Editing a nanobody against a STAS domain protein

The target is a STAS domain-containing protein from Streptomycetaceae.

Target sequence: MTSARPAAGLGVSALAGRPGLRLWGEIGLRTSRTWAGALESLPGLGGSARCVYLELSGVTFVDVAGATALALTAQGLDGGRRIIVHRPPPSLCRTLEMFWSDLAGIEVTA

Starting nanobody (VHH), numbered sequentially along the chain: QVQLVESGGGLVQPGRSLRLSCAASGYTVSGSLVAWYRQAPGKQRELVASILAGDILVYADSVKGRFTISRDNGKNTVYLQMNSLKPEDTAVYYCNVLSKNYWGQGTQVTVSS

Co-folded model of the target and the binder:
Amino acid sequence: MTSARPAAGLGVSALAGRPGLRLWGEIGLRTSRTWAGALESLPGLGGSARCVYLELSGVTFVDVAGATALALTAQGLDGGRRIIVHRPPPSLCRTLEMFWSDLAGIEVTA
Amino acid sequence: QVQLVESGGGLVQPGRSLRLSCAASGYTVSGSLVAWYRQAPGKQRELVASILAGDILVYADSVKGRFTISRDNGKNTVYLQMNSLKPEDTAVYYCNVLSKNYWGQGTQVTVSS
Repeated sequence: MTSARPAAGLGVSALAGRPGLRLWGEIGLRTSRTWAGALESLPGLGGSARCVYLELSGVTFVDVAGATALALTAQGLDGGRRIIVHRPPPSLCRTLEMFWSDLAGIEVTA
Repeated sequence: QVQLVESGGGLVQPGRSLRLSCAASGYTVSGSLVAWYRQAPGKQRELVASILAGDILVYADSVKGRFTISRDNGKNTVYLQMNSLKPEDTAVYYCNVLSKNYWGQGTQVTVSS
């Protein structure tokens, strides 16, 4: 049987009404380039705004490498800036709490 | 000194098309993170389209399928092709280089019958 599963993917769109991105799908090995591109771009989307937003309610999984990439991106922000992560999957929350509990550049919201 | 100059705006009827250009000088747009924003009267500036790292094209849901962002590195210019224009697309459109926070002066687009 050659019916392939849909390719594991990560979709990205602009948020309405605030600076940031909405993503959906999975963050893992197959989508690491898309995730890295989104993260590299995210700080600039806010211009001078103190907060930039990631809407992750459509993301079902984030591997440890993906969580680490987010944390490092937040670490690299200018002082006082933050990434607001809305409705991340539990896997991201666990990794951030385990390895990045003191990180000031990320705020998780439900 | 970096300058971004938007052009191509105007008054058009609903359903028509416009192509906006953003010519850069003093900065190379090749490999840069570029975006188009718009601001309607009384509203906050919103992201319309962007070329993110890795050449990922991102659009606001309200313009997806109608607008196309592109870049011509040989002319050091970023474009926004706007098809099937609607009155709610009326705004001042700005181009922006994300990683450097450079902004143009904007070009007015008015969609009215």

All structures and binding effects described here are computed, and none has been tested by experiment.

Round 1 edits L to Y at position 98, in the binder's CDR3. The bottom line is much poorer predicted binding. In the starting design, our baseline, L98 rests against the target's G44 and L45. Glycine has no side chain, so a nonpolar neighbor can lie close to the helix there. With tyrosine the complex cannot be modeled reliably, perhaps because the larger, rigid ring does not fit. Leucine stays.

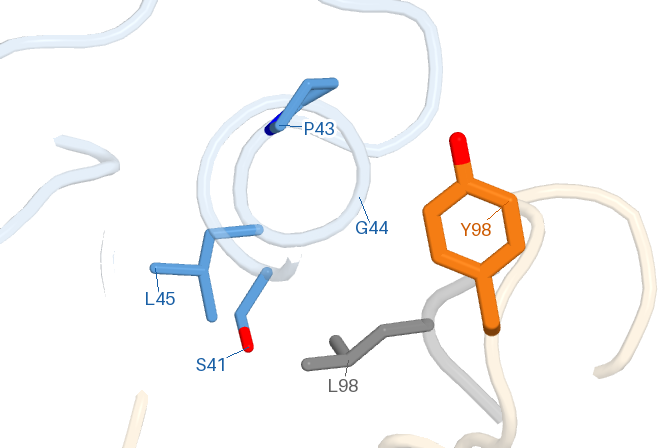
L to Y at position 98, laid onto the earlier pose near target S41, P43, G44 and L45, with the old side chain gray, the new one orange and target residues blue. Here and below, any dashes link polar atoms that lie close in one sampled model; the discussion ignores those that don't recur across predictions.

Round 2 edits V to L at position 29, in CDR1. Predicted affinity turns out about the same. Neither residue makes steady contact with the target, so the extra carbon has nothing obvious to offer the interface. The baseline keeps valine.

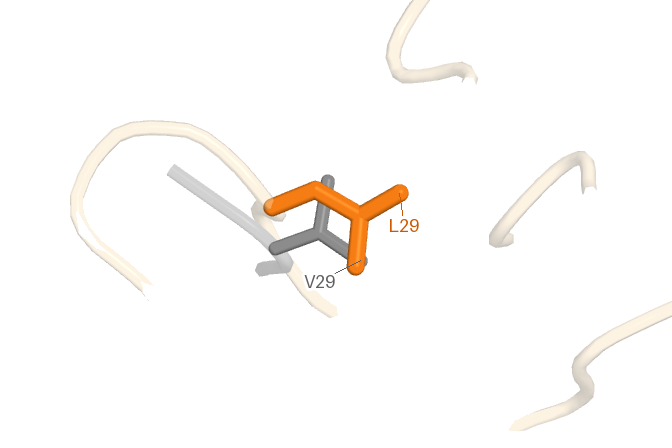
V to L at position 29, with no target residue close enough to draw.

Round 3 edits Y to K at position 59, in CDR2. The variant's predicted grip is far looser than before. The backbone of Y59 forms a hydrogen bond with the backbone of the target's A14, on a strand. Lysine has the same backbone atoms, yet the variant finds no convincing pose. The contacts do not explain this, though the ring may help hold this part of the binder in shape. The edit is dropped.

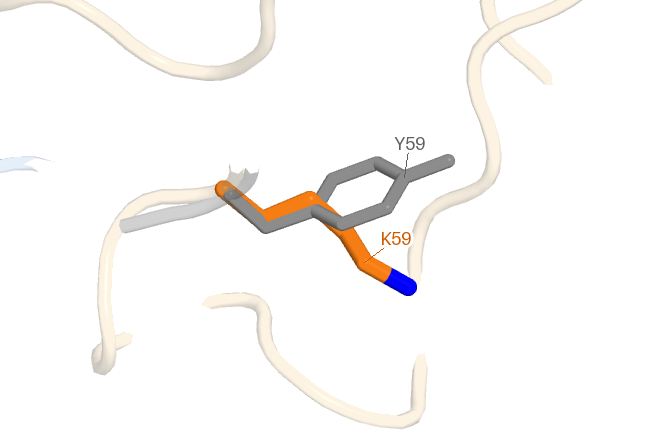
L to K is not shown here; the close-up is of Y to K at position 59, with no target residue close enough to draw.

Round 4 edits L to N at position 98. Relative to the baseline, this weakens the modeled association. Asparagine keeps no steady hold on the target's G44 and L45, although the binder's L33 now reaches L45. An amide is close to leucine in size but prefers hydrogen-bonding partners, which suggests that nonpolar character matters here as well as fit. L98 remains.

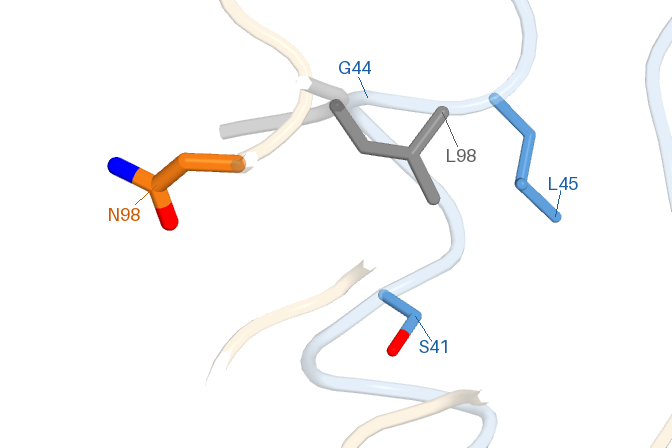
L to N at position 98, with target S41, G44 and L45.

Round 5 makes two CDR2 edits, V to T at position 58 and Y to H at position 59. The net result is much poorer predicted binding. In the baseline, V58 lies against the target's V12 and S13, next to the backbone bond made by Y59. Threonine swaps a methyl for a hydroxyl, and histidine brings a smaller, more polar ring. No reliable pose emerges, and we cannot divide the blame between them. Neither is kept.

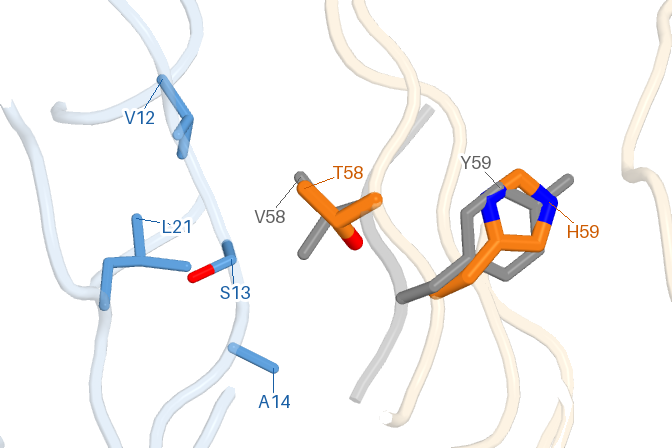
V to T at position 58 and Y to H at position 59, with target V12, S13, A14 and L21.

Round 6 edits A to K at position 53, in CDR2. Computed affinity comes out lower. A53 sits against the target helix at G37 and E40, and its backbone hydrogen-bonds to S41. Lysine might seem a natural partner for the acidic E40, but it only touches that residue, without a salt bridge, and the other two contacts disappear. The binder's L52 also loses target L21, and its I56 loses target G37. A long side chain probably prevents the loop from lying close, so alanine stays.

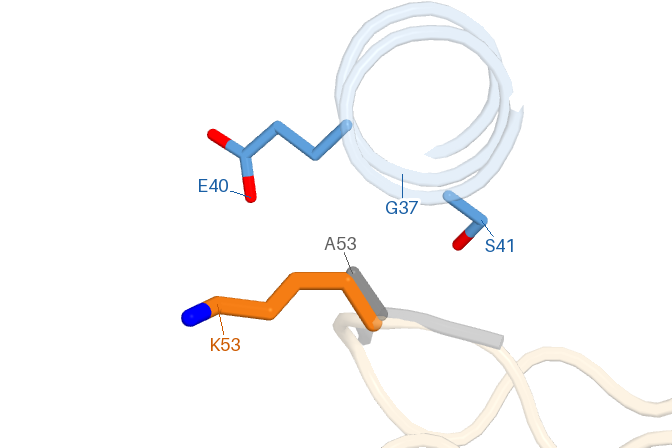
A to K at position 53, with target G37, E40 and S41.

Round 7 combines G to L at position 54 with I to V at position 56, both in CDR2. The modeled grip is tighter than before. G54 has no steady contact, whereas L54 lies across the target's R33, A36 and G37 and makes a backbone hydrogen bond to R33. The shorter V56 keeps isoleucine's contact with target T34 but gives up G37.

Elsewhere, the binder's V58 gains target L21 and its D61 gains a hydrogen bond to target S13, while its Y37 loses one to the backbone of target L45. Fuller coverage of the helix is a plausible reason for the gain, but the edits arrive together and neither can take the credit alone. Both enter the baseline.

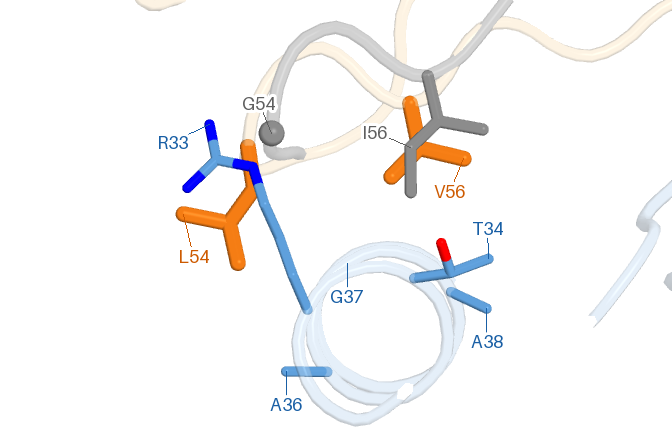
G to L at position 54 and I to V at position 56, with target R33, T34, A36, G37 and A38.

Round 8 edits D to G at position 55, in CDR2. Against the new baseline, the predicted association is greatly weakened. D55 has no steady target contact, yet the glycine variant cannot be placed with confidence. No lost contact accounts for this. Glycine may make the loop too flexible, or the negative charge may be useful at a distance. The edit is discarded.

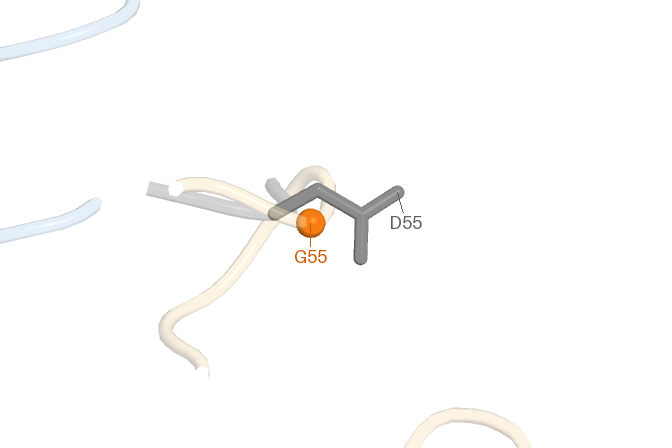
D to G at position 55, laid onto the earlier pose, with no target residue close enough to draw.

Round 9 edits S to D at position 99, in CDR3. The upshot is improved predicted binding. Neither serine nor aspartate touches the target consistently, so the contacts offer no explanation. An effect on overall charge, or on the loop that carries the binder's L98, is possible but unproven. D99 joins the baseline.

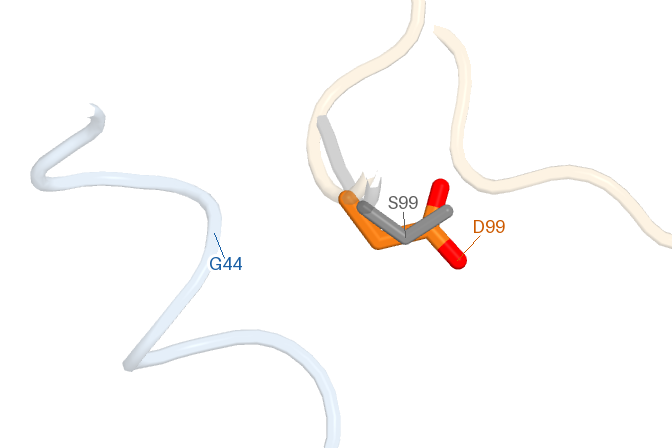
S to D at position 99, with target G44.

Round 10 returns to V to L at position 29, now on the updated baseline. Predicted affinity is essentially unchanged. Once again, neither side chain engages the target. The binder's L52 picks up a contact with target L21, a reminder that an added contact need not bring a better outcome. Valine is retained.

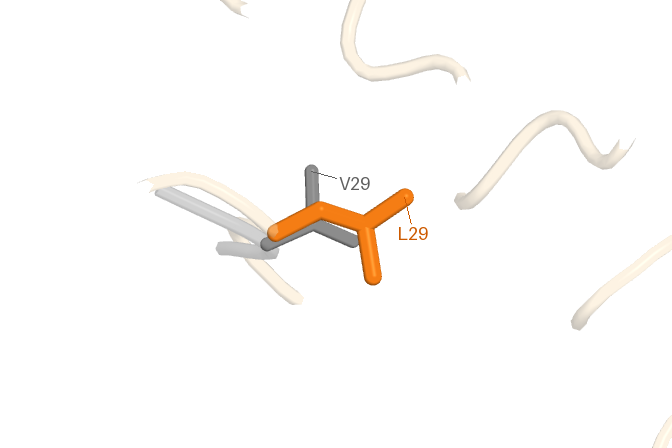
V to L at position 29, with no target residue near enough to show.

Round 11 edits L to V at position 52, in CDR2. The computed grip is much looser. L52 leans on the target's S41 and, in some models, on L21 as well, spanning helix and strand. The valine variant has no dependable pose. Valine is also nonpolar, but it is shorter and branches next to the backbone, so it probably cannot fill the same space. The baseline keeps leucine.

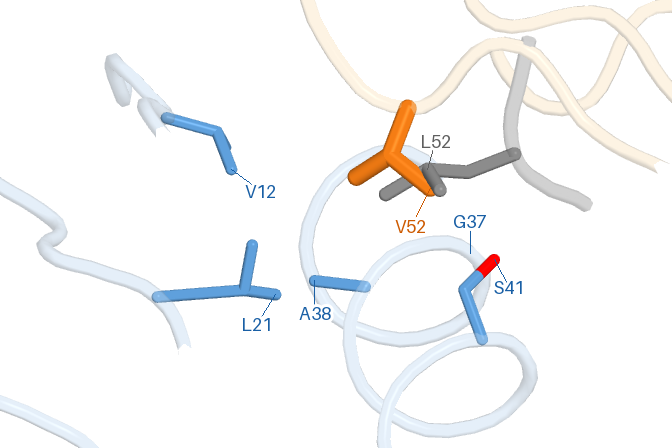
L to V at position 52, with target V12, L21, G37, A38 and S41.

Round 12 edits D to E at position 55. Compared with the baseline, this strengthens the predicted association. D55 at most grazes the target's R33, and E55 makes no steady contact, although the binder's L52 regains target L21. The contacts give no clear reason for the gain. Taken with the glycine result, it may mean that an acidic side chain suits the neighborhood of the positively charged R33, even without a salt bridge. E55 is carried forward.

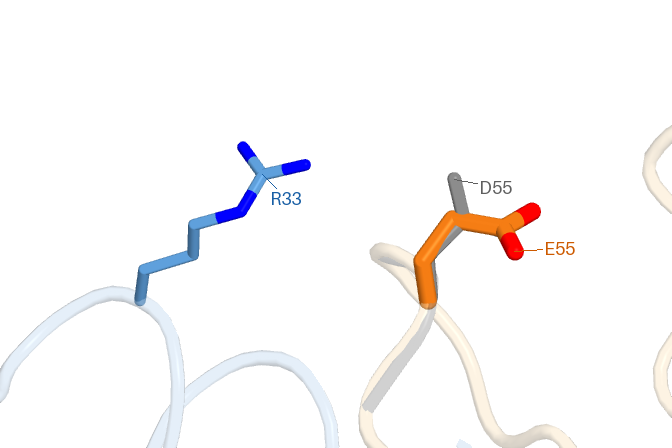
D to E at position 55, with target R33.

Round 13 edits L to Y at position 54. On balance, predicted binding is about the same. Tyrosine preserves the backbone hydrogen bond to target R33 and the packing against R33, A36 and G37. It also reaches the target's E40 and hydrogen-bonds to it, while the binder's L52 loses target L21. The position evidently has room for a ring, but the new bond may do little more than replace bonds to water. L54 stays.

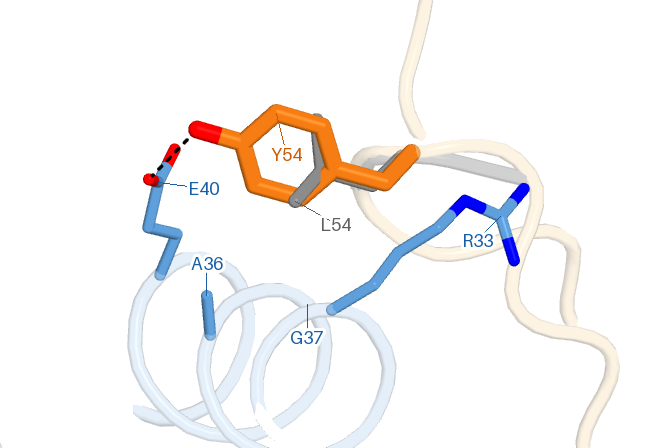
L to Y at position 54, with target R33, A36, G37 and E40.

Round 14 edits Y to W at position 59. Modeled affinity turns out far lower. Tryptophan could in principle make the same backbone bond to the target's A14, but no trustworthy pose is found. The contacts again leave this unexplained. Since both lysine and a larger aromatic fare badly, the binder may depend on tyrosine's particular shape. Y59 is kept.

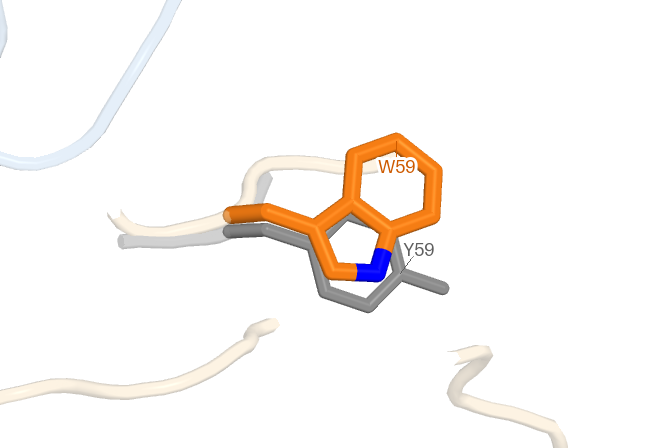
Y to W at position 59, with no target residue close enough to draw.

Round 15 edits L to K at position 98. This variant's expected grip is far looser than the baseline's. Leucine's packing on the target's G44 and L45 is lost, and lysine forms no steady contact in its place. A charged tip is costly to bury and finds no opposite charge on those two residues. Together with asparagine and tyrosine, this points to a site that suits a medium-sized nonpolar side chain. The edit is dropped.

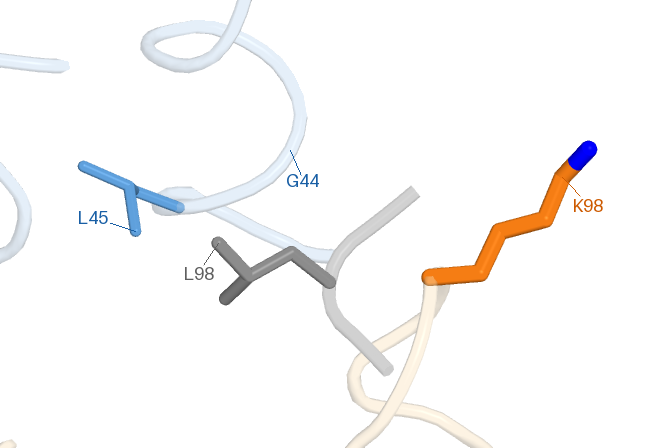
L to K at position 98, with target G44 and L45.

Round 16 edits L to Q at position 33, in CDR1. Relative to the baseline, the computed association is stronger. The binder's L33 simply rests against the target's S41, while Q33 keeps that contact and adds a hydrogen bond to it. The likely lesson is to match the local chemistry: a serine offers a polar partner that an amide can use and leucine cannot. Q33 becomes part of the baseline.

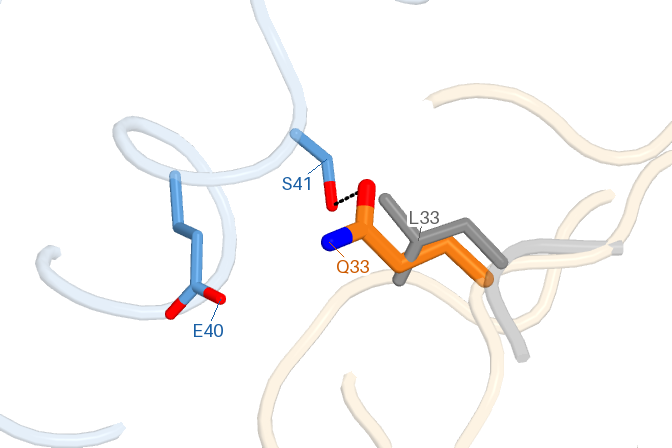
L to Q at position 33, with target E40 and S41.

Round 17 pairs Y to L at position 59 with L to W at position 98. The bottom line is much poorer predicted binding. The edits alter both the residue bonded to the target's A14 and the one lying on its G44 and L45, and the model settles on no clear pose. Both positions have proved sensitive to single edits, so either change could be responsible. The baseline stands.

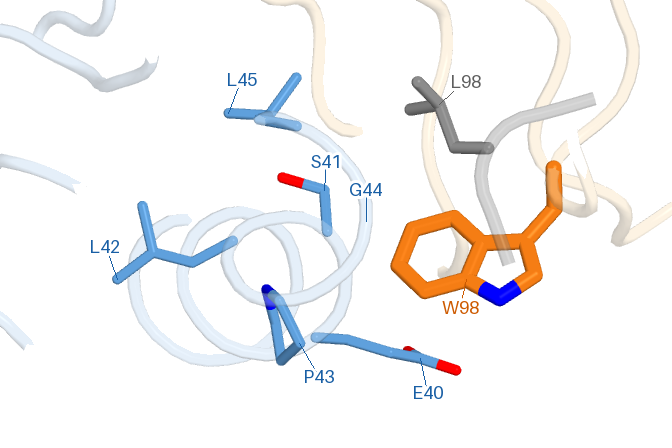
L to W at position 98, with target E40, S41, L42, P43, G44 and L45.

Round 18 pairs A to L at position 53 with Y to R at position 59. Predicted affinity falls sharply. With no reliable pose, we cannot follow what happens to the contacts of A53 with target G37, E40 and S41, or of Y59 with target A14. Leucine may crowd the helix, and arginine may be a poor stand-in for the ring, but this round cannot separate the two. Neither edit is kept.

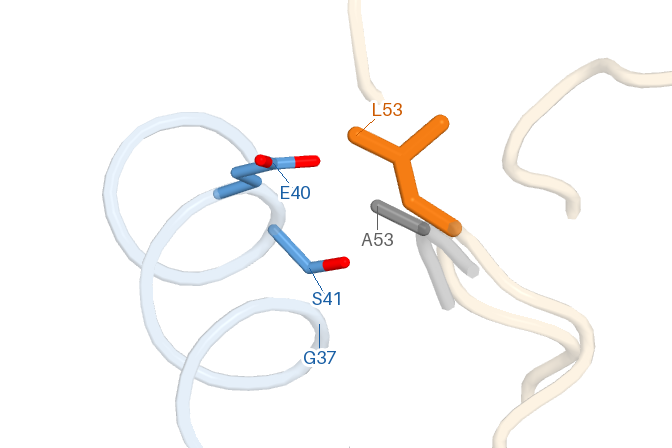
A to L at position 53, with target G37, E40 and S41.

Round 19 edits N to Y at position 101, in CDR3. The modeled grip is looser than before. N101 only brushes the target's G47, in a loop, whereas tyrosine packs against it. The fuller contact does not explain the poorer outcome, and it shows again that touching more of the target is no guarantee of a gain. Asparagine remains.

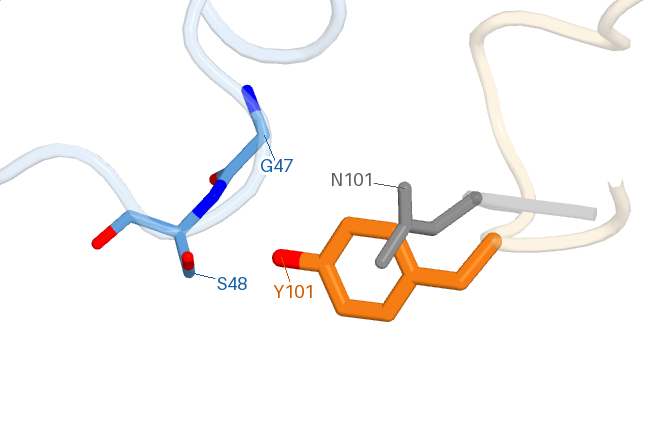
N to Y at position 101, with target G47 and S48.

The best design overall is the baseline from round 16. It carries L to Q at position 33, G to L at 54, D to E at 55, I to V at 56 and S to D at 99. It is predicted to bind far better than the start, and its interface is modeled with confidence.

Final sequence: QVQLVESGGGLVQPGRSLRLSCAASGYTVSGSQVAWYRQAPGKQRELVASILALEVLVYADSVKGRFTISRDNGKNTVYLQMNSLKPEDTAVYYCNVLDKNYWGQGTQVTVSS

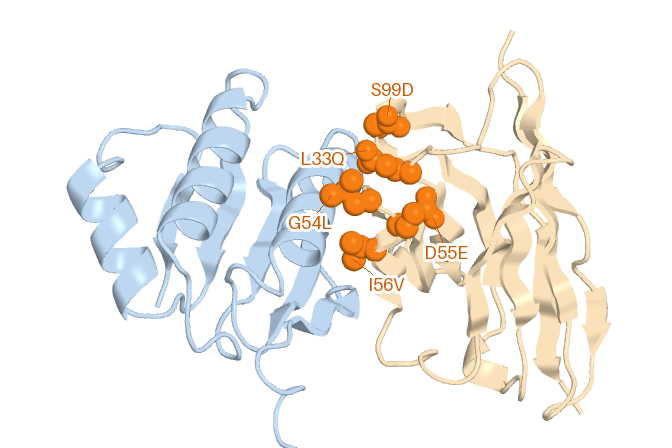
The whole final complex, with the target pale blue, the binder pale orange and the side chains that differ from the start as orange spheres.

The predictions favor a binder whose CDR2 covers both the target's helix and the neighboring strands. Along the helix, they favor leucine at 52, reaching target S41 and L21, and a small alanine at 53, close against target G37, E40 and S41. Leucine or tyrosine at 54 covers target R33, A36 and G37, with valine at 56 on target T34, although the benefit of 54 and 56 is seen only jointly. Glutamine at 33 supplies a polar partner for target S41, and leucine at 98 suits target G44 and L45.

On the strands, the favored design keeps V58 against target V12, S13, A14 and L21, and tyrosine at 59 with its backbone bonded to target A14. The binder's framework contributes too, though these residues are never edited: L47 rests on target A14, D61 forms a salt bridge with target R22, and Y37 again hydrogen-bonds to the backbone of target L45. Glutamate at 55 and aspartate at 99 are favored despite having no steady contacts.

The predictions argue against shortening L52, putting a long side chain at 53, placing glycine at 55 or tyrosine at 101, replacing Y59, and putting a polar, charged or bulky aromatic residue at 98.